Nanobody changes at the interface with a CENP-V/GFA domain

A tryptophan sits among strand valines, with acidic residues nearby, at this binding site on a CENP-V/GFA domain-containing protein from Gammaproteobacteria. The structures and binding effects described here may be plausible, but all are predicted rather than measured.

Target sequence: MVTGSCICNTIEFEVAGDDFEVVQCHCSKCRRITGSTADAMIVVPRNTLTWIKGLESISTYKSENGGGRSFCGNCGGPLPNEDGDVYWVPAGILNGDYKATVKAHIYVGSKLPWEEIGGSAPQYEENVT

Starting nanobody: QVQLQESGGGLVQAGGSLRLTCALSERTLDNYFLGWFRQPPGKEREFVASLSTSSGSTHYTDSVKGRFTISRDNAENTLYLQMNSLKTEDTAVYYCAALDLSALLSGDVKMYWGQGTQVTVSS

Folding the sequences together gives this model.
């Protein structure tokens, strides 16, 4: 089990697993949602994630096109966002020693011009269709 | 799309064993989460065990650790759940499921579910 939390610790969760794949999305929406150079995303089956505390304090933004983000209503920290049978998990909020591999970077055609993407993972101008 | 078919469920005495089998339609499962879930009577479907096809890593919910073993036969394209030391609390409909992790690249992420097999553990 791997745990995660918002920075204020009002909200805590755990996920079954210790070896995850990360995709980094560099599109402008992902940059705006995170306030960063990319959104580093992990996907897990919904039933592998258990909320330990603070579920009632989660706030969710949903855009007109159905995309969304969950965050702590107290501190604004990003949280796993439910999407049907899965959760989209911000990779940066998982605690402890776990294995993660960056599988790919997508929408690198939209990355910030001052960012240099490190590592050897494949880079795609858009998503892989 | 992946088709899944469970088999091997049934009635068993507490302390007994069963092996569940899940036949998978897709031969190429390079980057999948494969899992067993169960739905006890009157409860929500819950996680039991998982296997990563890319790393071979396995994970178990606490209540089944040391009693259940998930495994995969690549040649037969089959997922197994070996259930030992069964308890009445293990009574549920058991489902196998698959998640294509490559779908992260396209954003079209979907879980595929089997139809379920009943496991009943009597005292």
């Amino acid at each position: 089990m791997v745990t995660g939390s918002c920075i204020c610790n009002t909200i805590e969760f755990e996920v079954a697993g210790d070896d995850f794949e990360v995709v980094q999305c560099h599109c402008s929406k992902c940059r705006r949602i995170t306030g960063s150079t990319a959104d580093a995303m992990i996907v897990v089956p919904r039933n592998t994630l258990t909320w330990i505390k603070g579920l009632e304090s989660i706030s969710t933004y949903k855009s007109e096109n159905g995309g969304g983000r969950s965050f702590c209503g107290n501190c604004g920290g990003p949280l796993p966002n439910e999407d049907g049978d899965v959760y989209w998990v911000p990779a940066g909020i998982l605690n402890g020693d776990y294995k993660a591999t960056v599988k790919a970077h997508i929408y690198v055609g939209s990355k910030l011009p001052w960012e240099e993407i490190g590592g050897s993972a494949p880079q795609y101008e858009e998503n892989v269709t | 799309q992946v088709q899944l078919q469970e088999s091997g469920g049934g009635l068993v005495q507490a302390g007994g064993s069963l092996r569940l089998t899940c036949a998978l339609s897709e031969r190429t499962l390079d980057n999948y989460f494969l899992g067993w879930f169960r739905q006890p009577p009157g409860k929500e479907r819950e996680f039991v065990a998982s296997l990563s096809t890319s790393s071979g890593s396995t994970h178990y919910t606490d209540s089944v650790k040391g009693r259940f073993t998930i495994s995969r036969d690549n040649a037969e394209n089959t997922l197994y759940l070996q259930m030992n030391s069964l308890k009445t609390e293990d009574t549920a409909v058991y489902y196998c499921a698959a998640l294509d992790l490559s779908a992260l690249l396209s954003g079209d992420v979907k879980m595929y579910w089997g139809q379920g097999t009943q496991v009943t553990v009597s005292s």

Numbering runs sequentially along each chain and follows no antibody scheme. At the start, the binder's CDR3 covers target W88, V23, V43 and V86, CDR1 reaches target E21 and P45, and framework phenylalanines rest against target N47 and T48. Each mutant is built from and compared with the reference, the best design so far.

The first mutant combines L104→R and L105→M in CDR3, and the modelled interface deteriorates sharply. Binder L104 had covered target V23, V43 and W88, while L105 paired its backbone with target V128. The nanobody now docks differently, with M105 against target K29, I33 and R69, and R104 only grazing that arginine. Losing the leucines probably removes a nonpolar anchor.

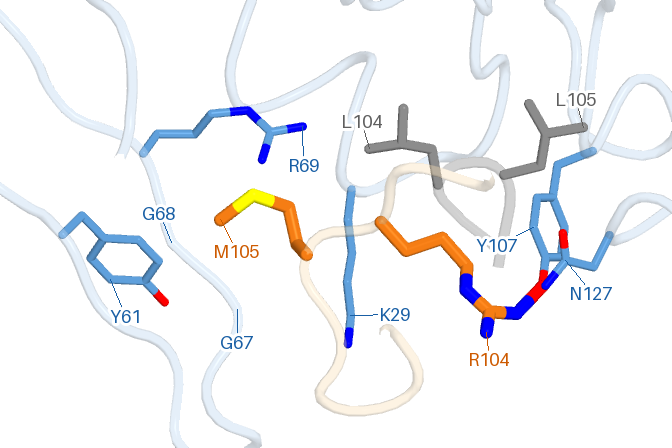
L104→R and L105→M near target K29 and R69, with the old binder laid onto the new pose, old side chains in gray, new ones in orange and target residues in blue. Here and below, any dashes link polar atoms that lie close in one sampled model; the discussion ignores those that don't recur across predictions.

L99→V with L104→I, both in CDR3, is predicted to impair binding severely. The leucines had rested on target P45 and V86 and on the W88 patch, respectively, and the mutant cannot be placed reliably. Both replacements are hydrophobic but branch closer to the backbone, so shape and reach may matter here.

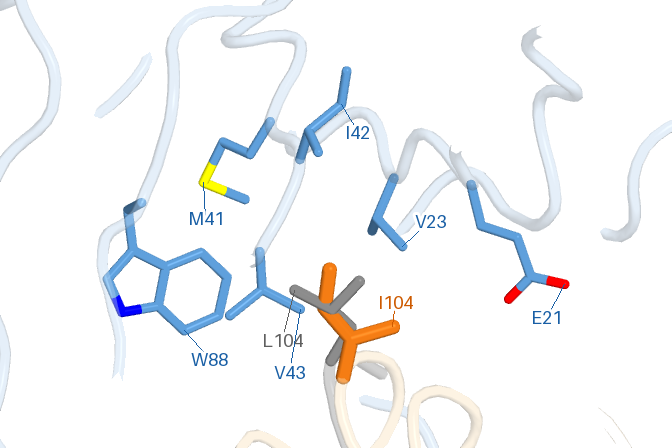
L104→I beside target V23, V43 and W88.

N31→S in CDR1 is computed to be highly favorable. The asparagine's hydrogen bond to target E21 disappears, and serine finds no lasting partner. Its neighbor Y32, however, now lies against target F20 and E21 and hydrogen bonds to the backbone of target V43. The smaller residue may let the loop settle, outweighing a lost bond between binder S106 and target N127. This mutant becomes the reference.

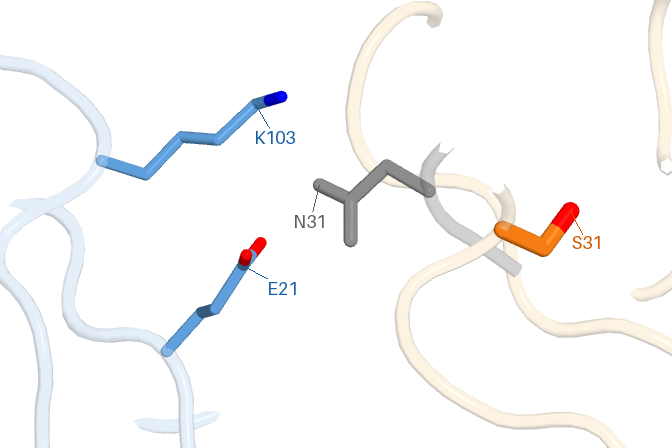
N31→S with target E21 and K103.

With Y32→K in CDR1 and L101→G in CDR3, the modelled interface deteriorates greatly. Lysine still touches target E21 but loses the tyrosine's other contacts and brings a positive charge close to target K103. Glycine gives up the leucine's packing against target E21 and V43. Repulsion and lost packing could both contribute.

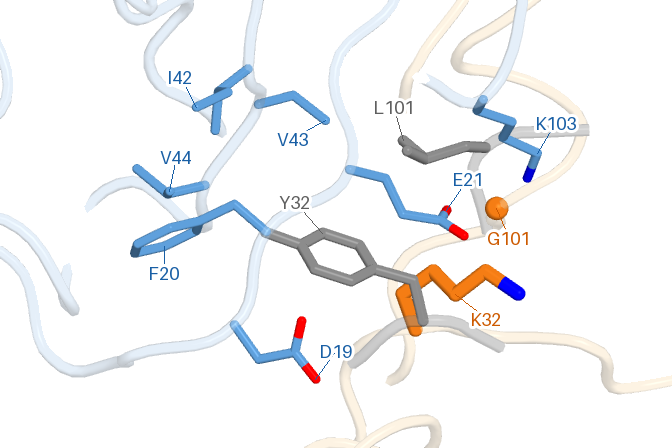
Y32→K and L101→G among target F20, E21, V43 and K103.

Pairing Y32→L with L99→S leaves predicted binding about the same. Serine abandons the leucine's contacts with target V43, V44, P45 and V86, but the nanobody shifts and L32 meets target V23, V43 and K103. Binder D30 gains a salt bridge to target K103, and CDR2 trades hydrogen bonds to target D19 for bonds to E21. Gains and losses seem to cancel, and neither change is kept.

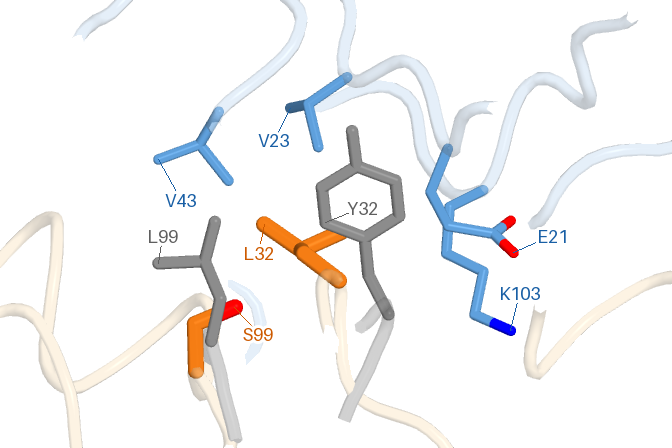
Y32→L and L99→S near target V23, V43 and K103, with the old binder laid onto the new pose.

S57→D in CDR2 plus G107→N in CDR3 is computed to be strongly unfavorable. Binder S57 had only brushed target D18, and G107 had no consistent partner, yet no dependable binding mode remains. Lost contacts do not explain this. Aspartate may be repelled by target D18 and D19, or CDR3 may need the backbone freedom of glycine.

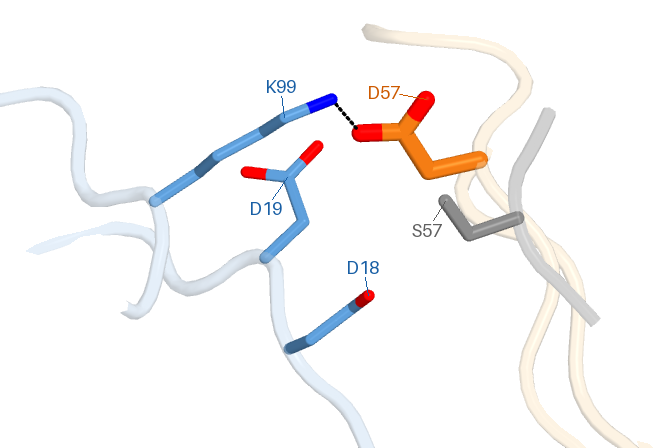
S57→D beside target D18, D19 and K99.

L104→R returns alongside L105→Q, and the modelled interface holds roughly level. Arginine leaves target W88 but stays against V23 and forms a salt bridge with target E21. Glutamine keeps the leucine's contact with target Y124 and loses V128. The salt bridge may offset the lost packing, so arginine is tolerated in this setting, although the reference stays as it is.

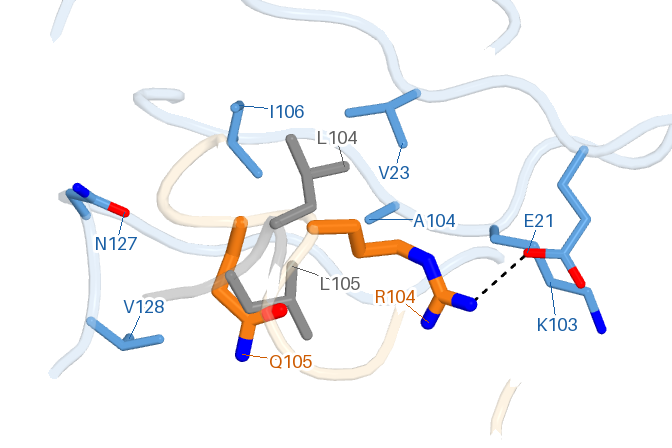
L104→R and L105→Q with target E21, V23, K103 and V128.

F33→W in CDR1 together with L104→M is predicted to improve binding. Tryptophan covers target P45 and T48 as phenylalanine did, while methionine adds target I42 and V43 to the leucine's V23 and W88. Its flexible, unbranched chain may follow the strand surface more closely, though the two changes are not separated. Binder S54 and S57 gain hydrogen bonds to target E21 and D19, respectively, as binder Y32 lets go of target F20, E21 and V43. Both changes join S31 in the reference.

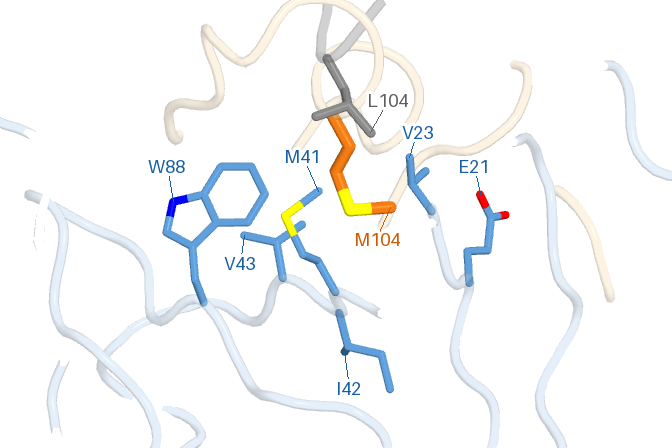
L104→M among target V23, I42, V43 and W88.

Introducing H59→E in CDR2 and M111→E in CDR3 makes the modelled interface deteriorate badly. Histidine had lain against target A16 and G17, and methionine against target P45 and D85. The mutant has no convincing placement, plausibly because each glutamate would approach a like charge, target D18 in one case and D85 in the other.

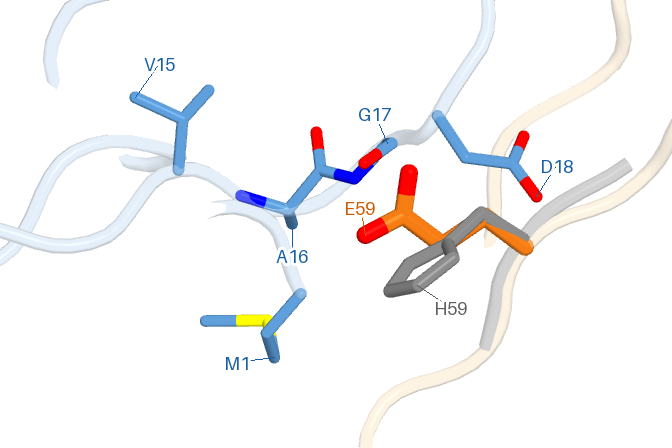
H59→E near target A16, G17 and D18, with the mutant laid onto the earlier pose.

S55→Y in CDR2, again with M111→E, is computed to be very unfavorable. The serine that hydrogen bonded to target D19 is gone, as is the methionine on target P45, and docking is again uncertain. Suspicion falls on the shared glutamate, but it is never tested alone, and tyrosine may be too bulky for this turn.

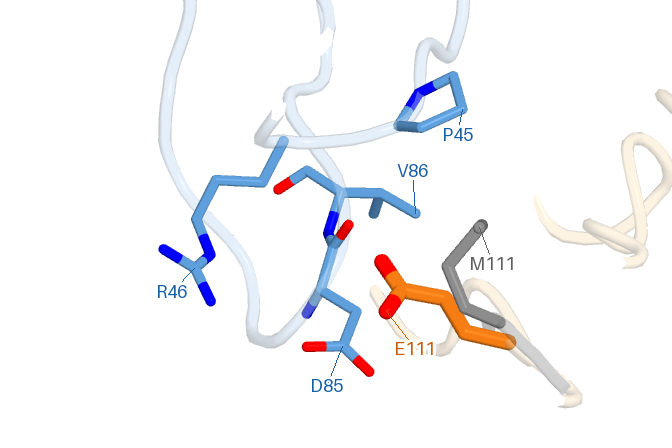
M111→E near target P45, D85 and V86, with the mutant laid onto the earlier pose.

On its own, S57→W is predicted to impair binding greatly. Serine had nestled against target D19 and hydrogen bonded to it, whereas tryptophan leans on target D18. Binder H59 also loses target G17, and framework F37 loses target T48. A small hydroxyl group appears to suit this acidic edge better than a large ring.

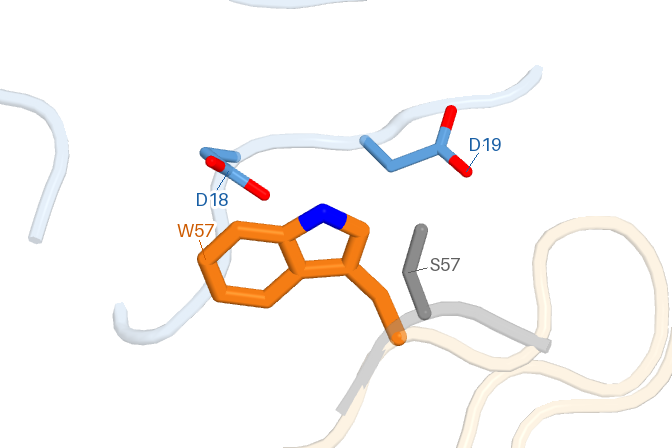
S57→W beside target D18 and D19.

After the single change M111→F, the modelled interface deteriorates steeply. The ring keeps target P45 and exchanges D85 for V86, but the nanobody shifts, pulling binder W33 off target T48 and F37 off target N47 and T48. Hydrophobicity alone seems insufficient here, and a rigid ring may not fit where methionine can bend.

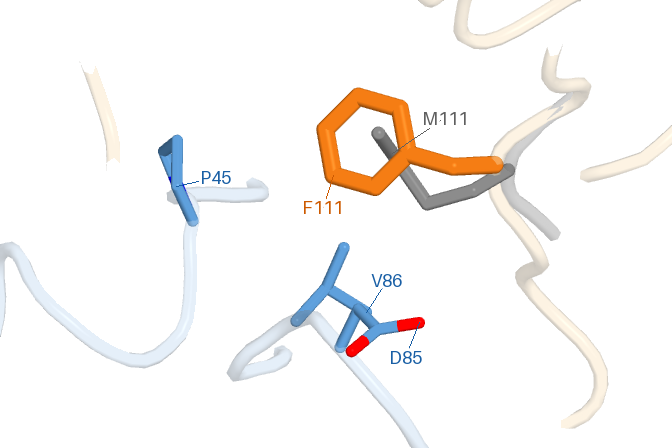
M111→F with target P45, D85 and V86, the old binder laid onto the new pose.

L105→I is computed to be about neutral. Isoleucine swaps contact with target V23 for I106 while preserving both the packing and the backbone hydrogen bond with target V128. That may be why it is tolerated, even though binder S106 loses its own bond to V128 and binder V109 leaves target V43. The reference retains leucine.

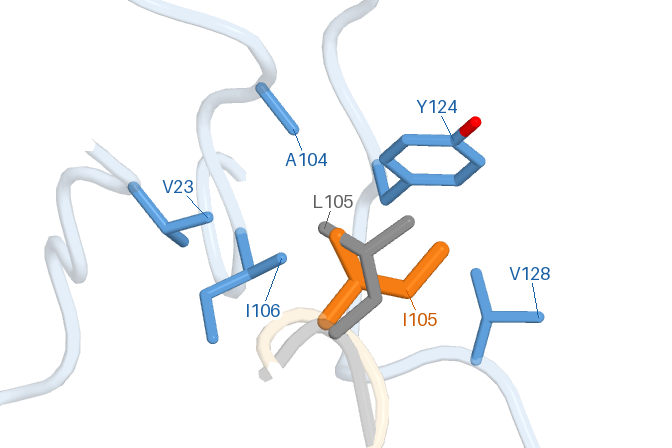
L105→I among target V23, I106 and V128.

S31→N and M104→L restore two starting residues and are predicted to impair binding heavily. Either residue at binder position 31 now hydrogen bonds to target E21, but leucine lacks methionine's contact with target I42. Binder S106 moves its backbone bond from target V128 to N127, and S57 no longer packs against target D19. Either change could contribute, since serine was earlier preferred at 31 when leucine occupied 104.

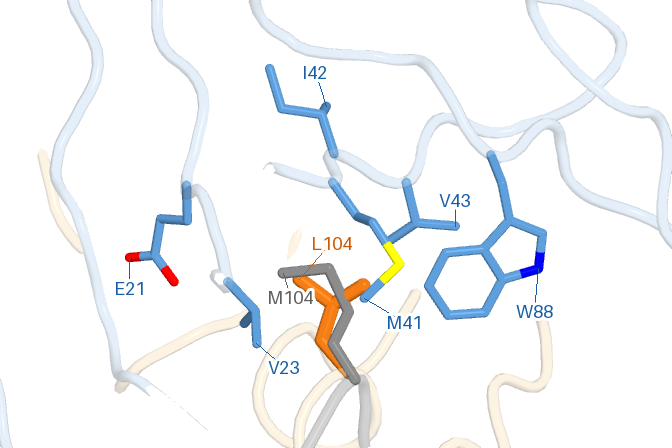
M104→L among target V23, I42, V43 and W88.

Predicted binding is essentially unchanged by S102→D in CDR3. Serine had no persistent contact, whereas aspartate forms a salt bridge with target K103, which also gains a hydrogen bond from binder S31. The cost of taking water away from the charges may cancel their attraction. The change is not carried forward.

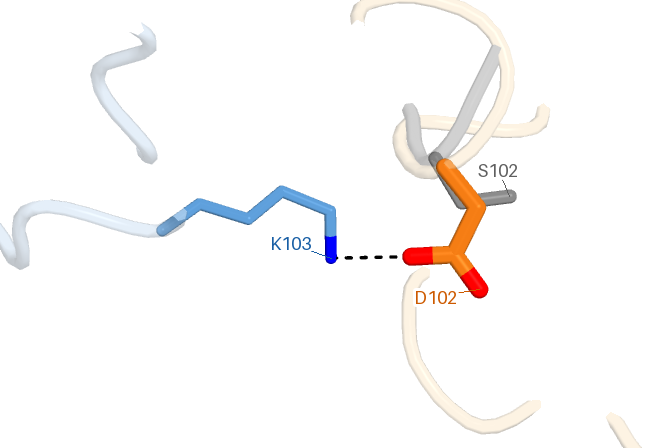
S102→D beside target K103.

When S31→N is paired with S52→I in CDR2, the modelled interface improves. Asparagine maintains the hydrogen bond to target E21, and isoleucine just skims target D19 and E21, where serine had no stable contact. Binder W33 loses target T48. These contacts do not readily explain the gain. Isoleucine might steady CDR2, but it is not tested alone. Asparagine at 31 is evidently acceptable alongside I52 and M104, and both changes are kept.

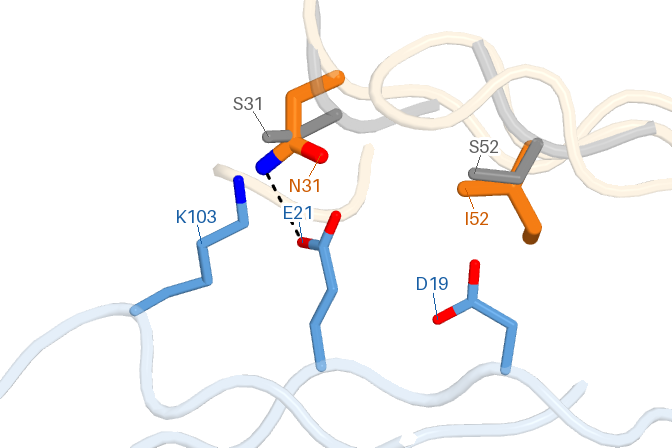
S31→N and S52→I with target D19, E21 and K103.

This last mutant is the best design overall. It differs from the start by F33→W, S52→I and L104→M, position 31 having returned to asparagine. Its interface is modelled with confidence, and its predicted binding is far better than that of the starting nanobody.

Final nanobody: QVQLQESGGGLVQAGGSLRLTCALSERTLDNYWLGWFRQPPGKEREFVASLITSSGSTHYTDSVKGRFTISRDNAENTLYLQMNSLKTEDTAVYYCAALDLSAMLSGDVKMYWGQGTQVTVSS

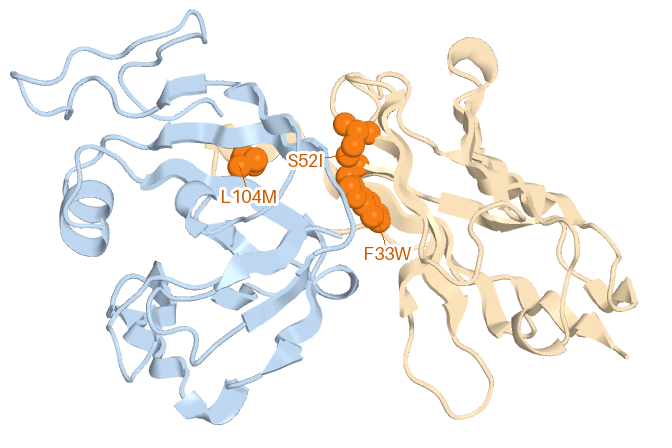
The whole final complex, with the target pale blue, the binder pale orange and the side chains that differ from the start as orange spheres.

The predictions favor a binder that covers the target's V23, V43 and W88 patch with nonpolar CDR3 side chains, with flexible methionine at 104 also reaching target M41 and I42, and valine at 109 alongside. Leucine or isoleucine serves at 105, where the backbone pairs with target V128. Around target P45, the preferred set is L99, M111 and an aromatic residue at 33, while framework F37 and F47 rest on the helix at target T48 and W113 hydrogen bonds to target D85.

Along the acidic edge at target D19 and E21, the predictions favor small, neutral hydrogen bond donors: serines at binder 54, 55 and 57, and serine or asparagine at 31 depending on the rest of the design. They argue against tryptophan at 57 and phenylalanine at 111 and, less certainly because those changes came in pairs, against acidic residues at 57, 59 and 111. Mutants that add salt bridges to target E21 or K103 are tolerated but bring no computed gain.